# Nanobody substitutions against a bacterial four-helix bundle copper-binding protein

Target: MHTVTAMINAHPNTTDGLDVAKLAECIAACFECAATCTSCADACLAEDMVAELRDCIRTDLDCADICATTGMVLSRRTGSDLTTVKAQLEACRVACAECASECEQHAGMHEHCKVCAEACRRCEKACEELLAVIGN

Starting nanobody (both chains numbered sequentially): QVQLVESGGGLVQAGGSLRLSCAASGSISDRGNEGWYRQAPGKQRELVAAIYKSGATYYADSVKGRFTISRDNAKNTVYLQMNSLKPGDTAVYYCNLHEKYDGRSYIYWGQGTQVTVSS

In silico complex, binder last:
Amino acid sequence: MHTVTAMINAHPNTTDGLDVAKLAECIAACFECAATCTSCADACLAEDMVAELRDCIRTDLDCADICATTGMVLSRRTGSDLTTVKAQLEACRVACAECASECEQHAGMHEHCKVCAEACRRCEKACEELLAVIGN
Amino acid sequence: QVQLVESGGGLVQAGGSLRLSCAASGSISDRGNEGWYRQAPGKQRELVAAIYKSGATYYADSVKGRFTISRDNAKNTVYLQMNSLKPGDTAVYYCNLHEKYDGRSYIYWGQGTQVTVSS
């Protein structure tokens, strides 16, 4: 969060009309979610009940890829067309919601799924809030 | 809308047995994982047992070998057979059901049923 906000403010493009707090939170939540989902998928592979975690592993991997891409796209402020950014944010919101729901089914059994679900819910909320204010 | 109703709780002596039932009502499109949780006074809710859609089961270490989860799909009911009960098993027991649609997930909780194990 701190470094993300610092880079937004240091960027030569003006922050006028930009919700810096929501943008910074979404970038940070996306990268945290990407790292957390990557780790959770790998942790699921190590569980004795791995066969029951196949959907969790797949949604973790999809969510990690989408969130990493979203964080990188949101960090770029030199583009003029928000159509692609908004579409990516919507995909990320949906991916985070799906991943959170899947991990929540296993959160009582596996702490790594609980931690991952919380990171995905944070990222889902951050995407939703940024979508509500971006490019209006 | 899915409703879950627990039954079968009560007061039992240590070493005794109880069978909890969790009946689901309403429309269930894609029945997922189901579980039994418990919450003792002043403690966080903890998972006790779960049954996956496949039928595979999970048990917390504290109840392994004493509790058995089972499911009757025709009755939309999940059971928890609790044997060799200990005072430490005293809690309100809750069932849950996960249901998953295209792009949406729902978690339903029952109201809870009290289990009290006297020494």

All structures and outcomes here were computed predictions, and none was measured experimentally.

## The CDR loops and target Met109

The first mutant combined Y52H in CDR2 with S105R in CDR3. Binder Tyr52 had rested against target Met49, Glu52, His106 and Met109, and binder Ser105 against target Ser101. The mutant ranked lower than the starting design, which remained the incumbent. It could not be placed reliably on the target. Histidine may have covered too little of tyrosine's site, but the arginine could also have been responsible.

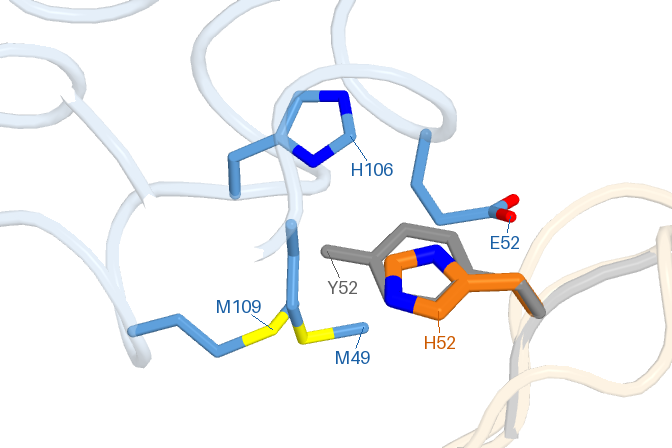
Y52H overlaid on the earlier pose near target Met49, Glu52, His106 and Met109, with the old side chain gray, the new one orange and target residues blue. Here and below, any dashes link polar atoms that lie close in one sampled model; a bond that most other predictions lack is treated as absent in the text.

Next came N33L in CDR1 and E99Y in CDR3. Binder Asn33 had only grazed target Gln105 and His106, while Glu99 had no lasting contact. This pair was predicted to stabilize the complex, and the mutant became the incumbent. Leu33 settled against target Gln105 and Met109, Tyr99 stayed out of steady contact, and binder Ala50 lost its contact with Met109. Leucine plausibly suited the nonpolar methionine better than asparagine had, though neither substitution was tested alone.

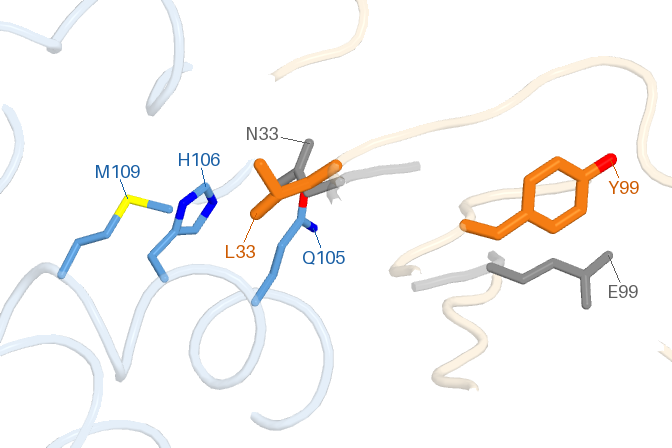
N33L and E99Y, shown with target Gln105, His106 and Met109.

A56R and Y58I in CDR2 were joined with G103L in CDR3. Binder Ala56 had leaned on target Glu52, Tyr58 had met target Met49 and Met109, and Gly103 had brushed target Glu98. The mutant ranked far lower, with no dependable binding arrangement. Crowding at the two small positions or loss of the aromatic ring could have accounted for this.

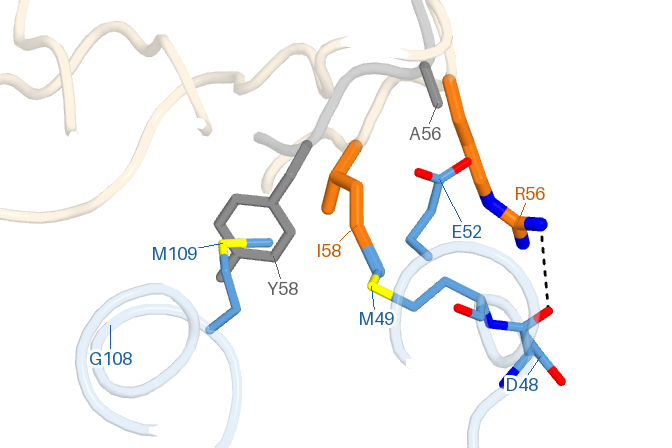
Y58I and A56R beside target Asp48, Met49, Glu52, Gly108 and Met109.

## CDR3 and the target's polar helix face

H98F changed a CDR3 histidine that lay against target Gln105. The mutant ranked higher and took over as incumbent. Phe98 kept that contact and also reached target Glu104. Its larger, nonpolar ring probably fitted better over the methylene groups of these side chains, a reminder that polar residues also offer surface for packing.

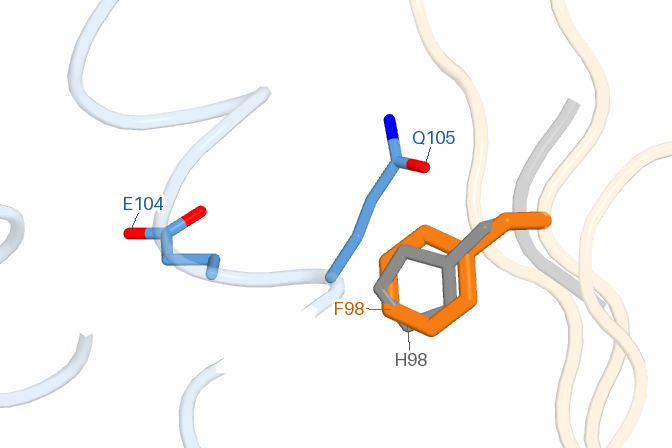
H98F next to target Glu104 and Gln105.

S54D and K100Q altered two polar contacts: binder Ser54's hydrogen bond to target Glu52 and binder Lys100's salt bridge with target Glu102. Together they were predicted to destabilize the complex severely, and the nanobody's placement became uncertain. Both were likely poor matches for an acidic surface, since aspartate brought negative charge toward one glutamate and glutamine withdrew positive charge from another.

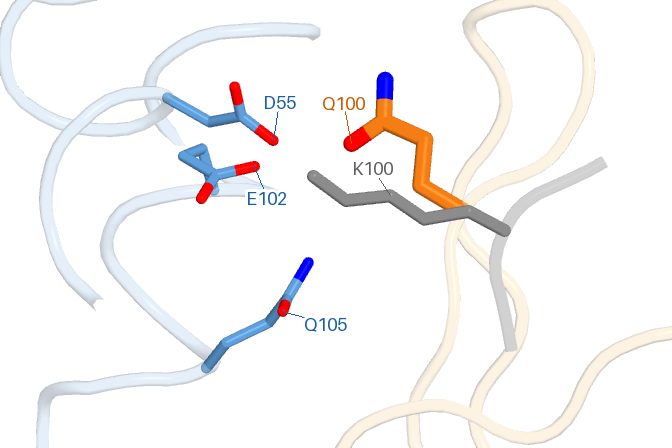
K100Q superimposed on the earlier pose, with target Asp55, Glu102 and Gln105.

## The site between target Met49 and His106

Y52E replaced the binder tyrosine that sat among target Met49, Glu52, His106 and Met109, and that by now also hydrogen-bonded to His106. The mutant ranked far below the incumbent, and no trustworthy pose emerged. Glutamate presumably could not replace the ring's packing against the methionines, and it may have been repelled by target Glu52.

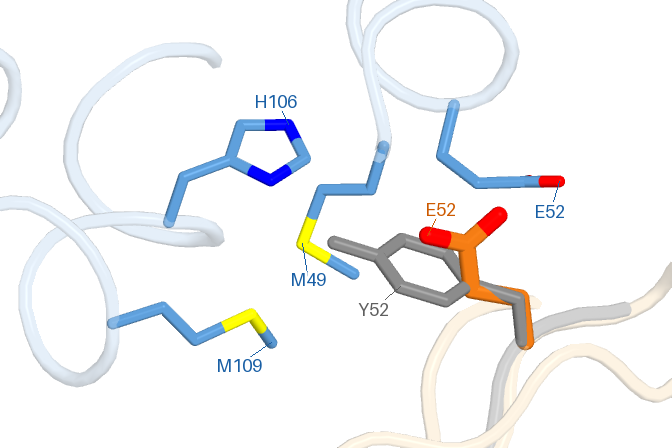
Y52E laid onto the earlier pose among target Met49, Glu52, His106 and Met109.

Y52K changed the same tyrosine, accompanied by A56I and Y58F. Binder Ala56 had contacted target Glu52, and Tyr58 target Met109. A large destabilization was predicted, again without a credible placement. A positive charge near target Glu52 seemingly could not compensate for the missing ring, although the other substitutions clouded that reading.

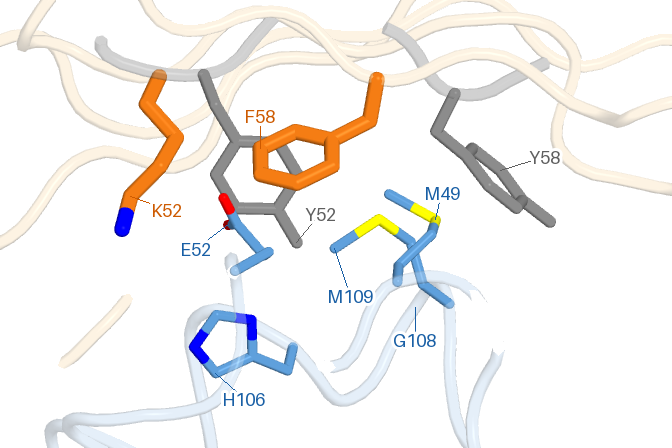
Y52K and Y58F with target Met49, Glu52, His106, Gly108 and Met109.

L33D and Y52Q exchanged two binder residues that both bore on target Met109. The ranking fell steeply, and the binding geometry was unresolved. Charged or polar groups were probably poor partners for methionine, though the separate cost of each remained unknown.

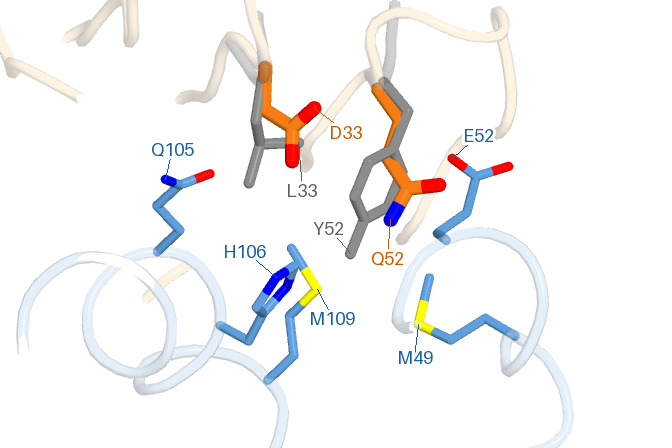
Y52Q and L33D mapped onto the earlier pose, near target Met49, Glu52, Gln105, His106 and Met109.

Y52W put a larger aromatic in place of the binder tyrosine bonded to target His106. It ranked lower. Trp52 still met target Met49, Glu52 and Met109 but lost both the packing and the hydrogen bond with His106. Elsewhere, binder Lys100 gained a salt bridge with target Glu98, while binder Phe98 parted from target Glu104. An aromatic ring apparently sufficed to hold the pose, while tyrosine's shape and hydroxyl gave the better fit.

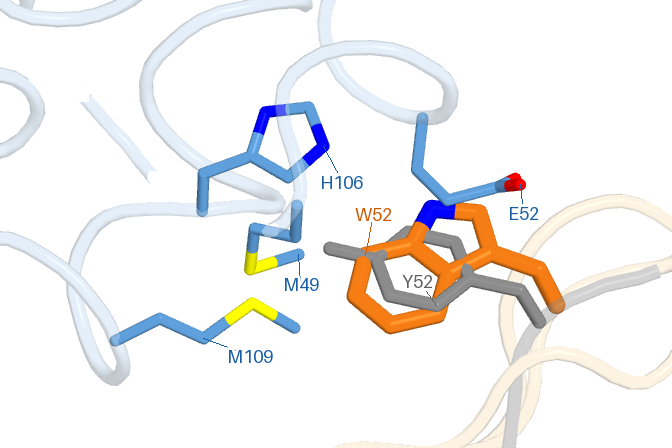
Y52W amid target Met49, Glu52, His106 and Met109.

## Around target Gln105 and the flanking glutamates

Y58L and F98T replaced the binder rings lying against target Met109 and against target Glu104 and Gln105, respectively. The pair was predicted to destabilize the complex greatly. Leu58 still reached Met109, but Thr98 only skimmed Gln105, and a new backbone hydrogen bond from binder Tyr99 to Gln105 did not offset the changes. Threonine was probably too small to cover the helix surface, and leucine may have added to the loss.

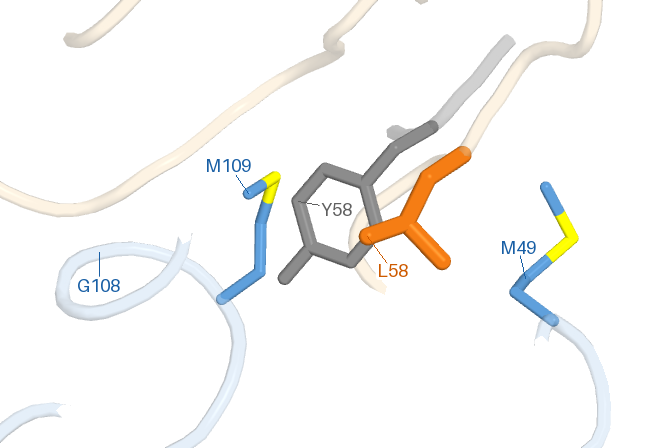
Y58L alongside target Met49, Gly108 and Met109.

In S54K with F98Y, the residues changed were the binder serine bonded to target Glu52 and the phenylalanine spanning target Glu104 and Gln105. This mutant ranked lower. Lys54 found no steady partner despite the nearby negative charge, and Tyr98 retained only Gln105. Either lost contact could have explained the decline; opposite charges alone did not guarantee a salt bridge.

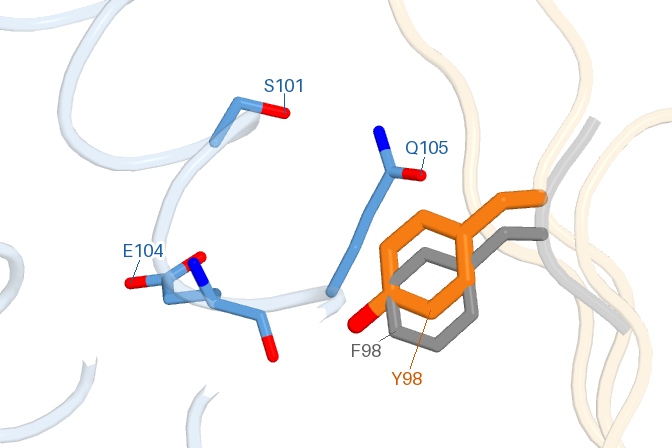
F98Y facing target Ser101, Glu104 and Gln105.

K100Y exchanged the binder lysine paired with target Glu102 for an aromatic residue. The mutant ranked far lower and could not be positioned with confidence. Together with the mutant containing K100Q, this suggested that the position needed its positive charge.

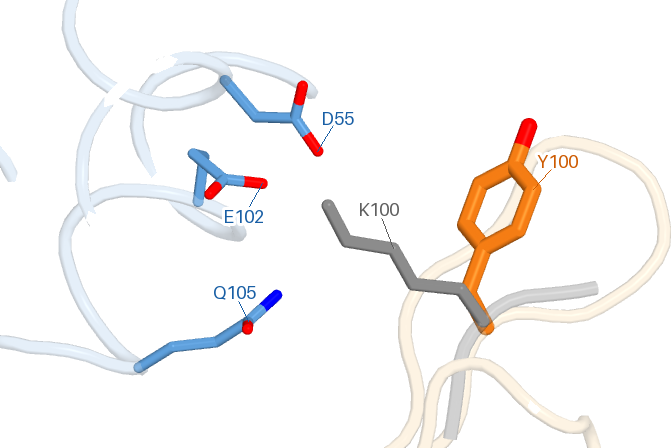
K100Y overlaid on the earlier pose by target Asp55, Glu102 and Gln105.

## The rim and the tip of CDR3

R31S, A56G and D102K touched CDR1, CDR2 and CDR3 in turn. Binder Arg31 and Asp102 had no persistent target contacts, and Ala56 lay against target Glu52. The combination ranked higher and became the incumbent. Ser31 remained out of contact, Gly56 only grazed Glu52, and Lys102 lightly met target Glu98. These contacts did not explain the gain well, though reversing a negative charge near an acidic helix might have helped.

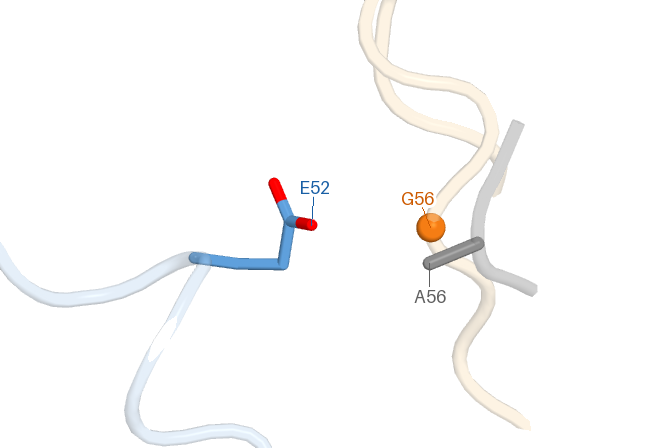
A56G near target Glu52.

Y58L returned with G103A and R104G. In the incumbent, binder Tyr58 rested on target Met109, the Gly103 backbone hydrogen-bonded to target Glu98 and Arg121, and binder Arg104 brushed target Ser101 and Arg121. Strong destabilization was predicted, with no reliable pose. Moving the glycine along the loop may have disrupted its backbone bonds, but Y58L was also a suspect.

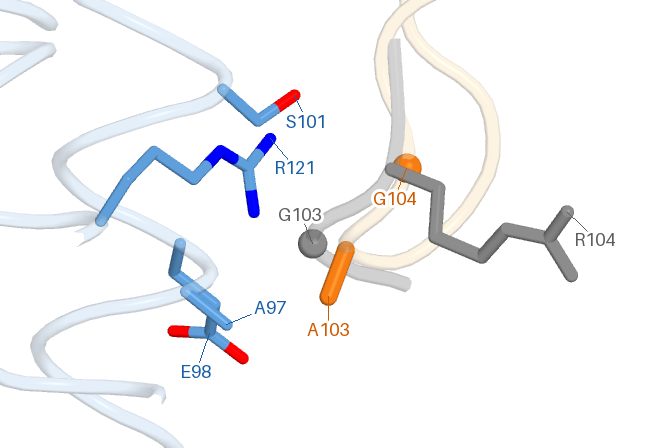
G103A and R104G with target Ala97, Glu98, Ser101 and Arg121.

Y52A and G103T replaced the binder ring beside the target methionines and the glycine bonded to target Glu98 and Arg121. The mutant fell far down the ranking and lacked a convincing placement. Alanine likely left tyrosine's site unfilled, while branched threonine may have crowded the loop against the helix.

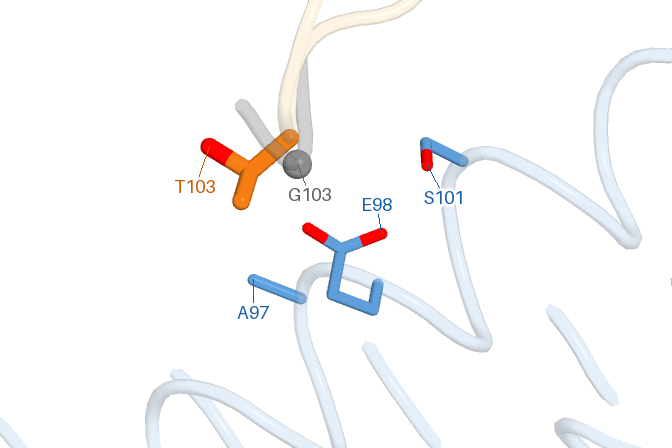
G103T beside target Ala97, Glu98 and Ser101.

K102R, G103S and S105K all lay in CDR3. Binder Lys102 had lightly touched target Glu98, Gly103 had made its backbone bonds, and Ser105 had hydrogen-bonded to target Glu104. The mutant ranked far lower, its pose uncertain. Even serine may have been too much at position 103, although both mutants that lengthened Ser105 had now ranked lower too.

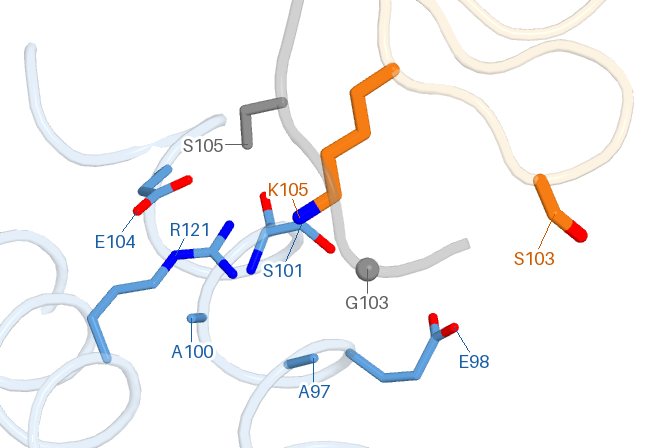
S105K and G103S superimposed on the earlier pose, with target Ala97, Glu98, Ala100, Ser101, Glu104 and Arg121.

## The interface as a whole

The best design carried R31S, N33L, A56G, H98F, E99Y and D102K. It ranked far higher than the starting nanobody, with moderate confidence in its predicted interface.

Final sequence: QVQLVESGGGLVQAGGSLRLSCAASGSISDSGLEGWYRQAPGKQRELVAAIYKSGGTYYADSVKGRFTISRDNAKNTVYLQMNSLKPGDTAVYYCNLFYKYKGRSYIYWGQGTQVTVSS

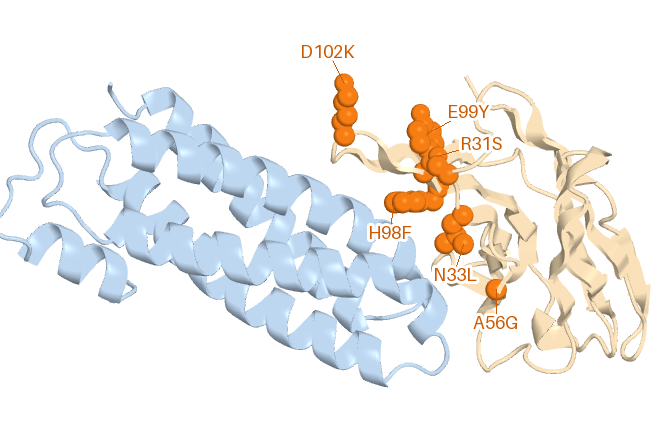
The final complex, with the target pale blue, the binder pale orange and side chains that differ from the start as orange spheres.

The predictions favored nonpolar and aromatic cover for target Met109, supplied by binder Leu33, framework Leu47, Tyr52 and Tyr58. Tyrosine was preferred at binder position 52, where it also reached target Met49 and hydrogen-bonded to target His106. At binder position 98, phenylalanine outranked histidine against target Glu104 and Gln105.

Around this core, they favored partners for the target's glutamates: a positive binder Lys100 for Glu102, and small hydrogen-bonding serines at binder positions 54 and 105 for Glu52 and Glu104. Binder Gly103 offered its backbone to target Glu98 and Arg121. Support for the serines, the glycine and Tyr58 was less direct, because they were changed only in combinations.

The predictions argued against replacing binder Tyr52 or Lys100 and, more tentatively, against shrinking the rings at binder positions 58 and 98, adding a side chain at 103, or placing acidic groups beside the target's methionines and glutamates.